Scientist: The target is a stress responsive alpha-beta barrel domain-containing protein from Sphingomonadaceae: MTTTPLQAAHTAVACWKLNEDNTEAHAAELSGAIEAQIDIPGVVAVEHGPRIAAVDWEGPDKDFDYAMIVRFADLQSVRAYPSHPLHQQLIGTIFYVGDGEVRWYWLDC

The starting minibinder is: NKKKLSKEELNEEVRELYKLIMEEIWKIAEEFGGEGYQLLQYNRDFQRELSKLLKEFRKEAKKSDNKEEVFEKYMKKIRKLFKKYAEEEKKKQ

Predicted structure:
Amino acid sequence: MTTTPLQAAHTAVACWKLNEDNTEAHAAELSGAIEAQIDIPGVVAVEHGPRIAAVDWEGPDKDFDYAMIVRFADLQSVRAYPSHPLHQQLIGTIFYVGDGEVRWYWLDC
Amino acid sequence: NKKKLSKEELNEEVRELYKLIMEEIWKIAEEFGGEGYQLLQYNRDFQRELSKLLKEFRKEAKKSDNKEEVFEKYMKKIRKLFKKYAEEEKKKQ
């Protein structure tokens, strides 16, 4: 029975740099591509936003401009994620608004 | 198709070409299997070189009267890039 809401069992945290000359239209395209990840089977939550500029003291990693958090229902969904067309579209967008480098952190939570 | 494009229309045309070349890049990655997906998503040196090629593609396509020729030119360069990095990955094994 599938009456119980899906619970997140795994999480991806991804962060990347942005080009300095991006327009508001570029930002909107990135936002849309990130938010579309919710339509991928097994994705149960998507959060995203820019790095907090006020976190400016020594210690925290500041070598990124933007991040997203994607939560998955199960490991099977995690394994299918990299090849999904909506994920591929997001990667292409990140190459457009940045340099395509993404740091990935995968969590059992 | 003899109408002059506004600046906004030209930028949109190049943006659409970018979407098409990215679709083809994913098909190339699939031809290389898991290694192609690995390069696109996780290999820093590959990503830097590809990003450079994609920026050059956009600039050249914007100037060119024959955007299809530019598209094919950069597709060839991108295939060579995949081939180069796939061969280098084999040498590490």

All structures and binding outcomes here are computed predictions, not assay measurements.

The binder's Q41 hydrogen-bonds to target H87. How does Q41L alter the interaction?

Colleague: The predicted interaction is enhanced, and this becomes the template for further mutations. L41 rests against target I91, so a nonpolar contact may repay the lost hydrogen bond.

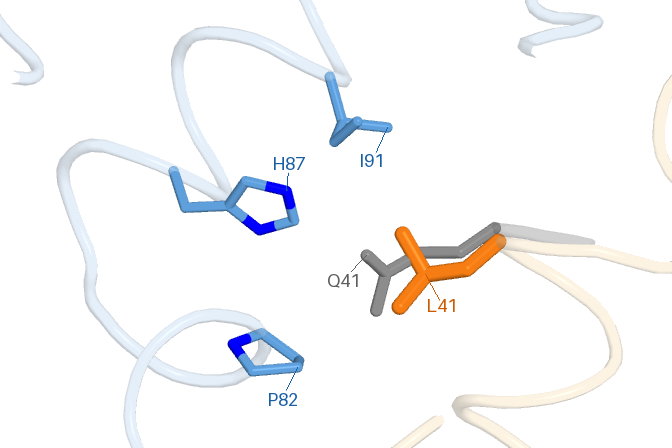
Q41L, with the old side chain gray, the new one orange, and target P82, H87 and I91 blue. The close-ups each come from a single predicted structure, whose polar contacts are dashed; only those that persist from model to model count as bonds in the text.

Scientist: R58 touches target Y96 and hydrogen-bonds to its backbone. Is binding lower or higher after R58L?

Colleague: Neither; predicted binding is essentially the same, and the template stays. L58 still touches Y96, suggesting the hydrogen bond is dispensable.

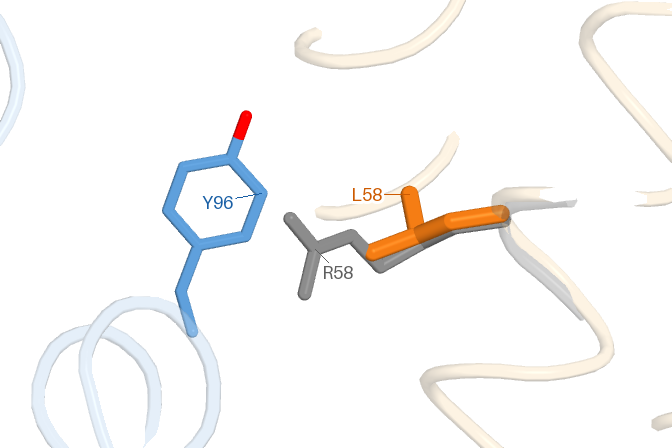
R58L beside target Y96.

Scientist: L40 contacts target F95, and R48 forms a salt bridge with target E101. What's the verdict on L40I and R48I, plus R58Q?

Colleague: Neutral, with modelled binding unchanged, so none is kept. I40 and Q58 still meet target F95 and Y96, while I48 has no lasting partner. That salt bridge seems expendable here.

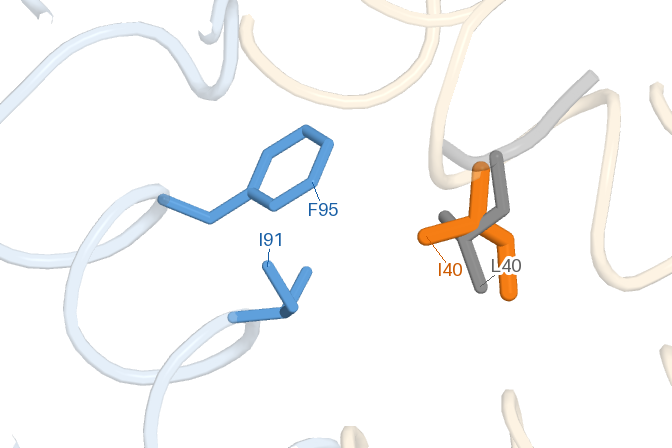
L40I near target I91 and F95.

Scientist: M22 lies against target G92. Would M22Y bind better or worse than the template?

Colleague: Far worse, by prediction. Y22 reaches target Q88 as well, but the binder's Y37 loses its hydrogen bond to Q88. The rigid ring may crowd this patch.

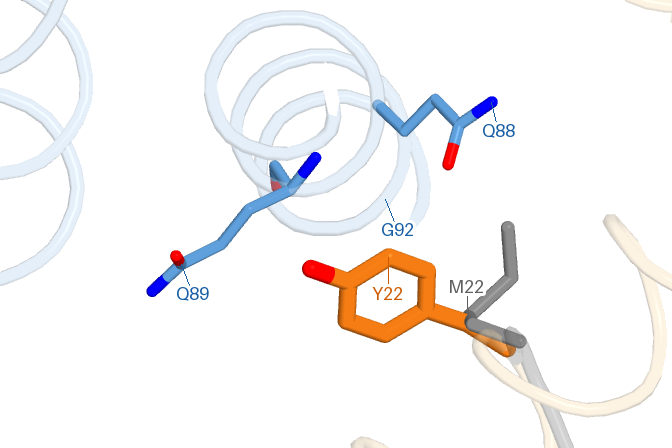
M22Y near target Q88, Q89 and G92.

Scientist: Y18 hydrogen-bonds to the backbone of target G92 and Y96, and L54 contacts target F95. Should I expect Y18W, L54D and R58K to leave binding intact?

Colleague: Expect a large change for the worse. K58 preserves arginine's contacts, but W18 loses the bond to Y96 and D54 only grazes the target. A carboxylate beside F95 is plausibly costly, though this round doesn't isolate it.

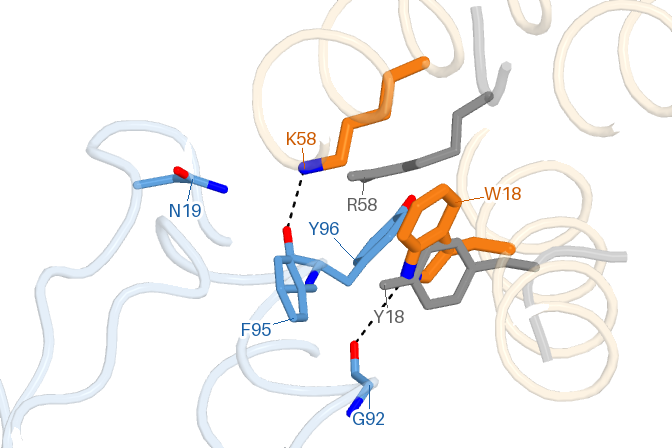
Y18W and R58K with target N19, G92, F95 and Y96.

Scientist: R15 pairs with target E29 and touches Y96, Y37 meets target S83 and Q88, and L41 touches target I91. How do R15K, Y37R and L41D alter the interaction?

Colleague: It is greatly diminished in the model. K15 keeps only the salt bridge, R37 finds no stable contact, and D41 hydrogen-bonds to target H87 and W104. Lost packing across these sites may outweigh the new bonds.

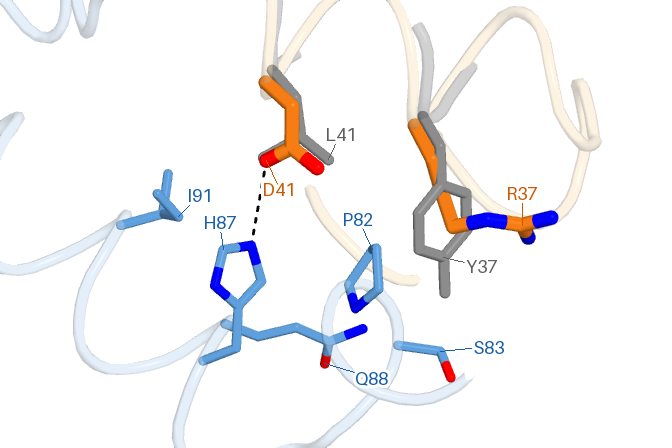
L41D and Y37R with target S83, H87, Q88 and I91.

Scientist: Y42 leans on target W104, R48 pairs with target E101, and R58 meets target Y96. Is binding lower or higher after Y42F, R48K and R58I?

Colleague: Lower, as computed. All three keep their partners, though the salt bridge at 48 and hydrogen bond at 58 disappear. Similar losses are tolerated in earlier rounds, so the contacts don't explain this one.

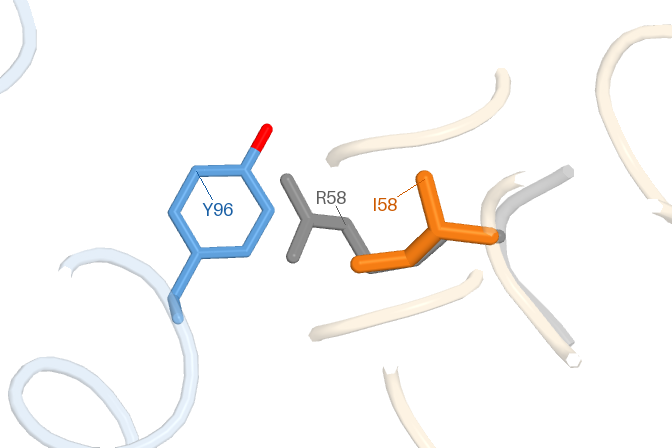
R58I beside target Y96.

Scientist: L50 sits against target F95. What's the verdict on L50R?

Colleague: Very unfavourable, with much weaker predicted binding. R50 still touches F95 and bonds to the target's G100 backbone, but binder Y18, Y37 and Q47 each lose an interaction. A long, charged side chain probably disturbs the fit around that ring.

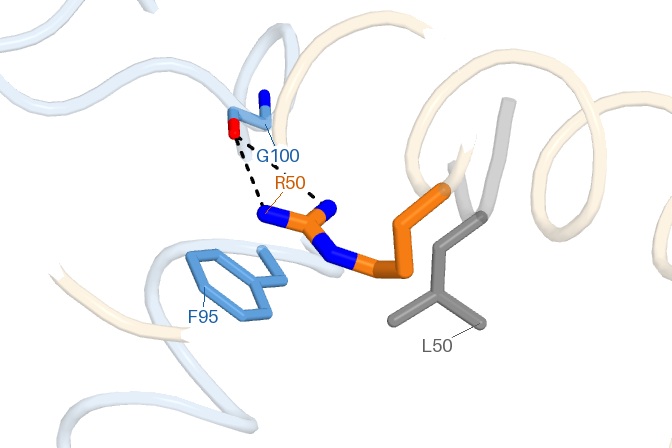
L50R near target F95 and G100.

Scientist: Take R15E, Y37Q and Y42A, at positions facing target E29, Q88 and W104 respectively. Would that variant bind better or worse?

Colleague: Worse than the template, in the prediction, and the binder shifts. E15 hydrogen-bonds to target Y96 but brings negative charge near E29, while Q37 and A42 lose their hold. Repulsion and the missing rings could both contribute.

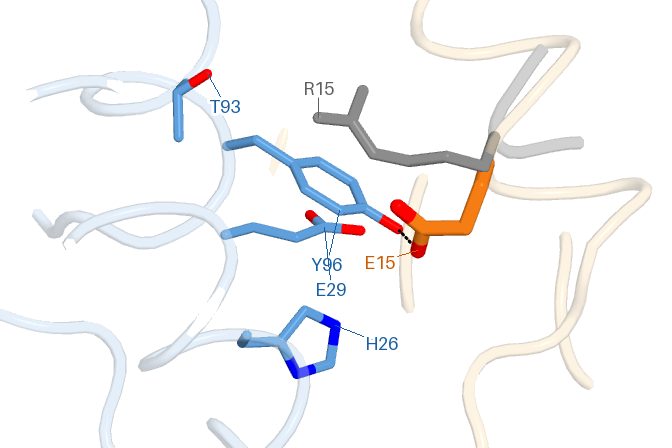
R15E with target H26, E29, T93 and Y96.

Scientist: W26 lies on target Q88 and I91 and bonds to the Q88 backbone, while Y18 and R58 both meet target Y96. Should I expect Y18S, W26Q and R58I to change binding?

Colleague: Yes, expect it to be far weaker. No reliable bound arrangement emerges, so new contacts can't be read. Since position 58 tolerates other mutations, removing the two aromatics is the likelier cause.

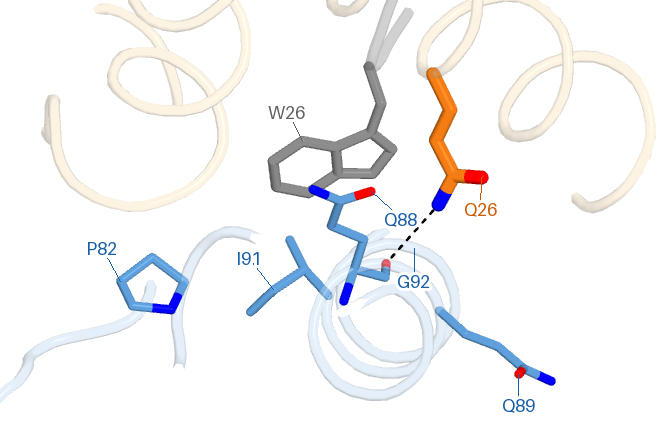
W26Q with target Q88, I91 and G92.

Scientist: S51 nestles against target F95 and D99. How does S51F alter the interaction?

Colleague: The modelled interaction is sharply diminished. F51 lies along the target's G98 to G100 loop, and neither it nor binder Q47 contacts F95 any longer. The site seems too tight for a ring.

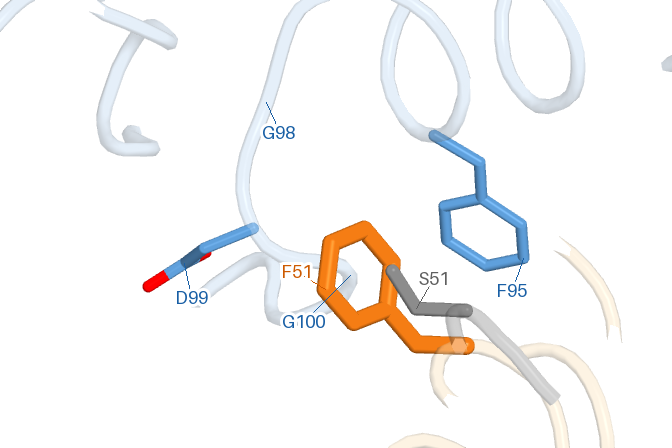
S51F with target F95, G98, D99 and G100.

Scientist: R44 abuts the like-charged target R103, R48 pairs with target E101, and K55 brushes target N19 and G98. Is binding lower or higher after R44Q, R48S and K55R?

Colleague: Lower, by prediction. Q44 bonds to the target's V102 backbone, S48 bonds to E101, and R55 forms a salt bridge with target D99. These look helpful, so the contacts leave the decline unexplained.

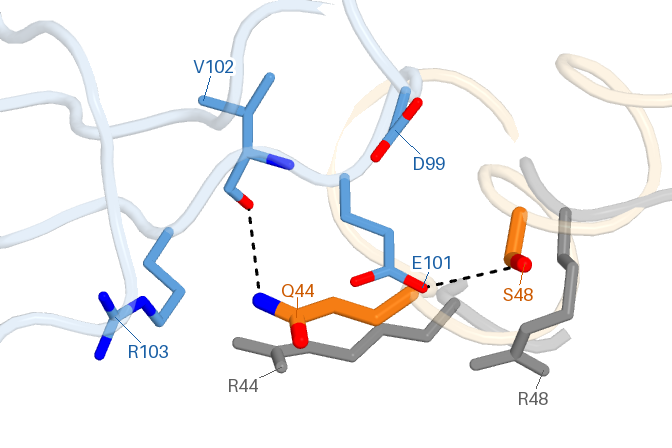
R44Q and R48S with target D99, E101, V102 and R103.

Scientist: L54 presses against target F95. What's the verdict on L54V?

Colleague: Unfavourable, with weaker computed binding. V54 touches target Y96 instead, and binder S51 also loses F95. Valine is nonpolar too, but probably lacks the reach.

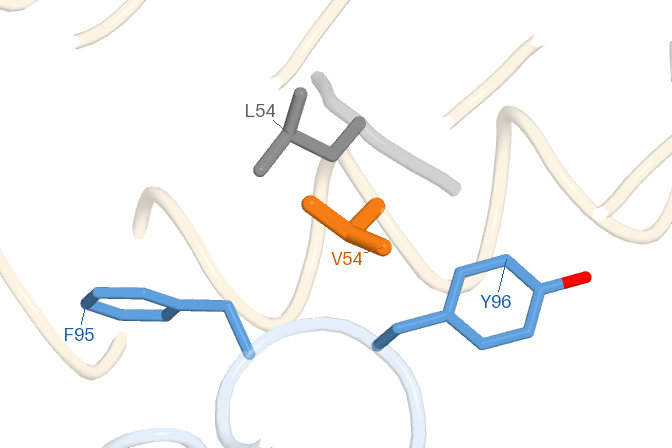
L54V beside target F95 and Y96.

Scientist: Q47 touches target F95, G100 and E101 and bonds to the G100 backbone. Would Q47M bind better or worse, with R48W beside E101 and L54Q beside F95?

Colleague: Far worse, according to the model. M47 and W48 contact E101 and Q54 keeps F95, but the binder moves, and its Y18 and W26 lose bonds to the backbone of target G92 and Q88. That displacement may be the cost, though no single mutation can be blamed.

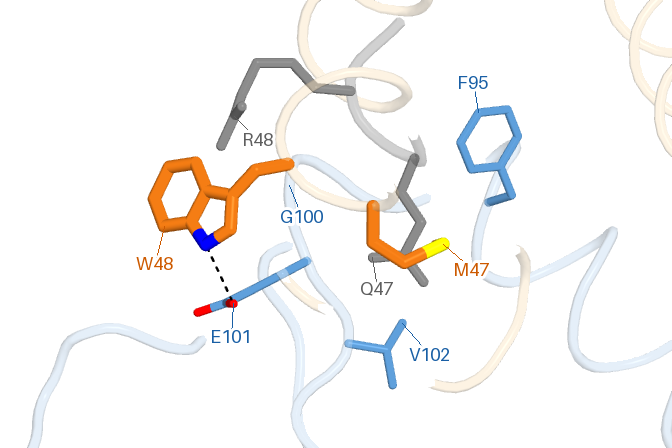
Q47M and R48W with target F95, G100, E101 and V102.

Scientist: R15, L41 and S51 meet target E29, I91 and F95 respectively. Should I expect R15L, L41Q and S51A to leave binding intact?

Colleague: Expect it to weaken greatly. A51 keeps serine's contacts, but L15 loses the salt bridge, and Q41 trades I91 for hydrogen bonds to target P82 and H87. Undoing the first round's gain probably contributes, as may the lost charge pair.

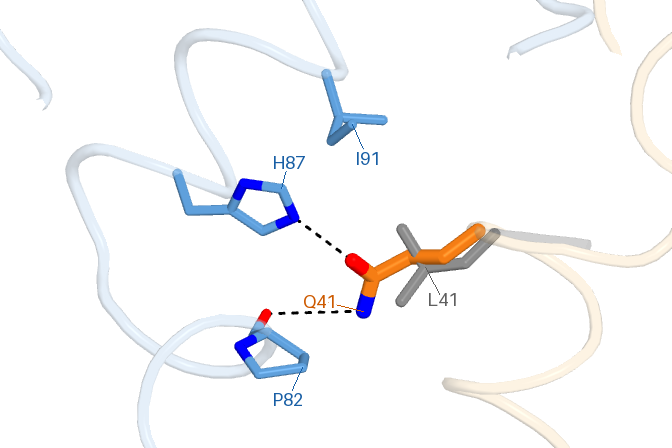
L41Q with target P82, H87 and I91.

Scientist: Y18 bonds to target G92 and Y96, L40 touches target F95, and L41 touches target I91. How do Y18H, L40I and L41E alter the interaction?

Colleague: The predicted interaction is enhanced, and all three enter the template. H18 keeps the G92 bond and lies against F95 and Y96, I40 only skims the target, and E41 touches and hydrogen-bonds to target H87. Either H18's fit or E41's pairing could help, but neither is isolated, and Q41 and D41 also bond to H87 in less favoured designs.

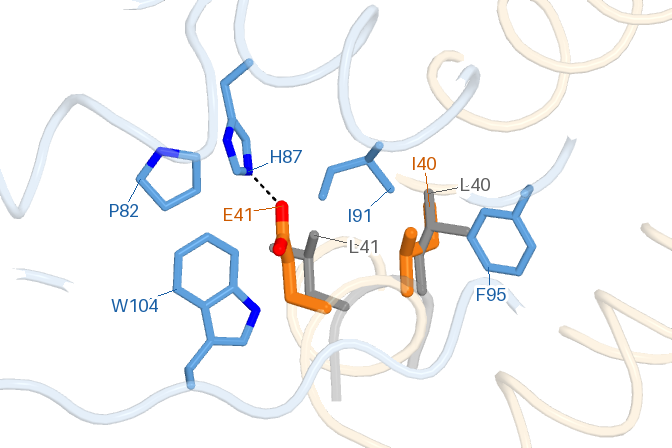
L41E and L40I with target H87, I91, F95 and W104.

Scientist: S51 now touches target F95 and bonds to the target's D99 backbone. Is binding lower or higher after S51E?

Colleague: Neither; it is predicted to be about the same, so serine stays. E51 contacts both residues without the hydrogen bond. Its flexibility may let it fit where phenylalanine doesn't.

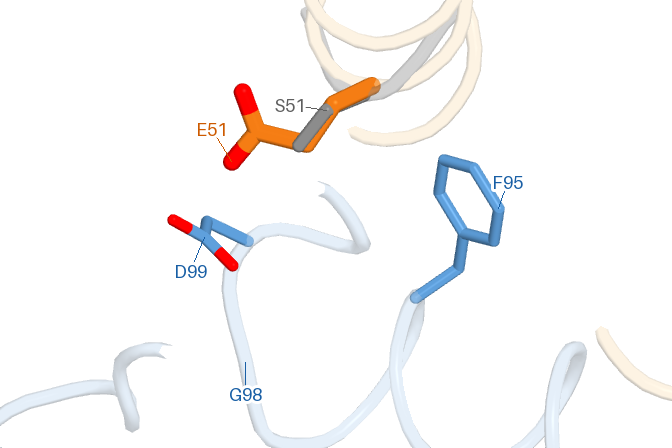
S51E with target F95, G98 and D99.

Scientist: L54 still rests on target F95. What's the verdict on L54K?

Colleague: Strongly unfavourable for predicted binding, with no dependable placement of the binder. There are no contacts to interpret, but a charge probably suits this nonpolar spot poorly.

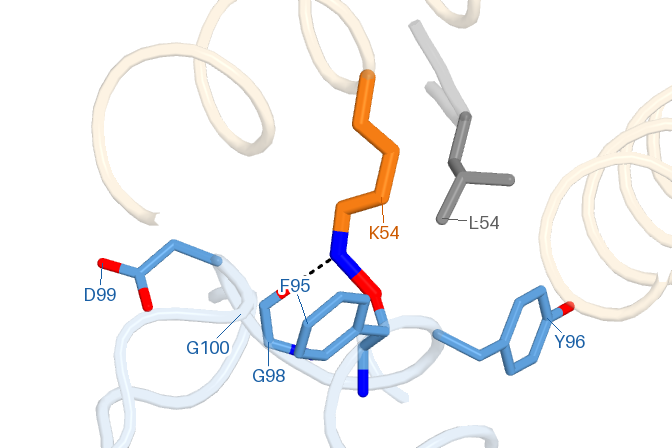
L54K with target F95, Y96 and D99.

Scientist: Which design comes out best overall?

Colleague: The one carrying Y18H, L40I and Q41E, the last reached by way of leucine. Its interface is confidently modelled, and it is predicted to bind far better than the start: NKKKLSKEELNEEVRELHKLIMEEIWKIAEEFGGEGYQLIEYNRDFQRELSKLLKEFRKEAKKSDNKEEVFEKYMKKIRKLFKKYAEEEKKKQ

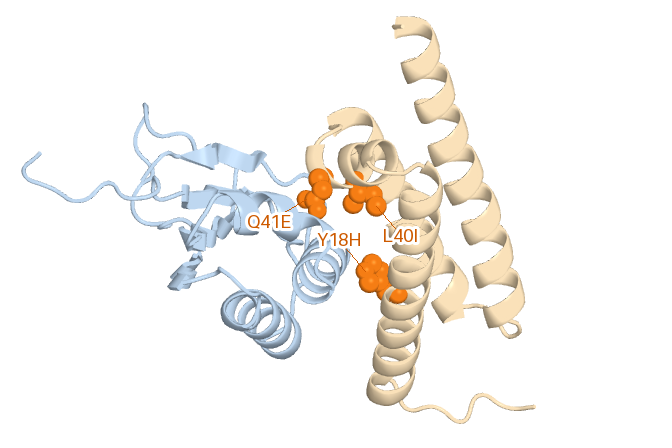
The final complex, with the target pale blue, the binder pale orange, and side chains that differ from the start as orange spheres.

Scientist: So what does this target want from a binder?

Colleague: The predictions favour leucines at binder positions 50 and 54 against target F95, with a small or flexible residue at 51. Along the target's Q88 to G92 stretch, they favour the binder's W26 and M22, plus a ring at 18 that can hydrogen-bond to the backbone. Position 41 can use leucine against target I91 or, alongside H18 and I40, glutamate against target H87. Keeping binder R15 opposite target E29, along with the binder's Y37, Y42 and Q47, also looks useful, though that evidence, like that for 18 and 26, comes from combined mutations. Positions 48 and 58 seem more forgiving.

The predictions disfavour charge at 50 or 54, a shorter side chain at 54, and bulky rings at 22 or 51. An added contact is no guarantee of improvement, especially when it displaces others.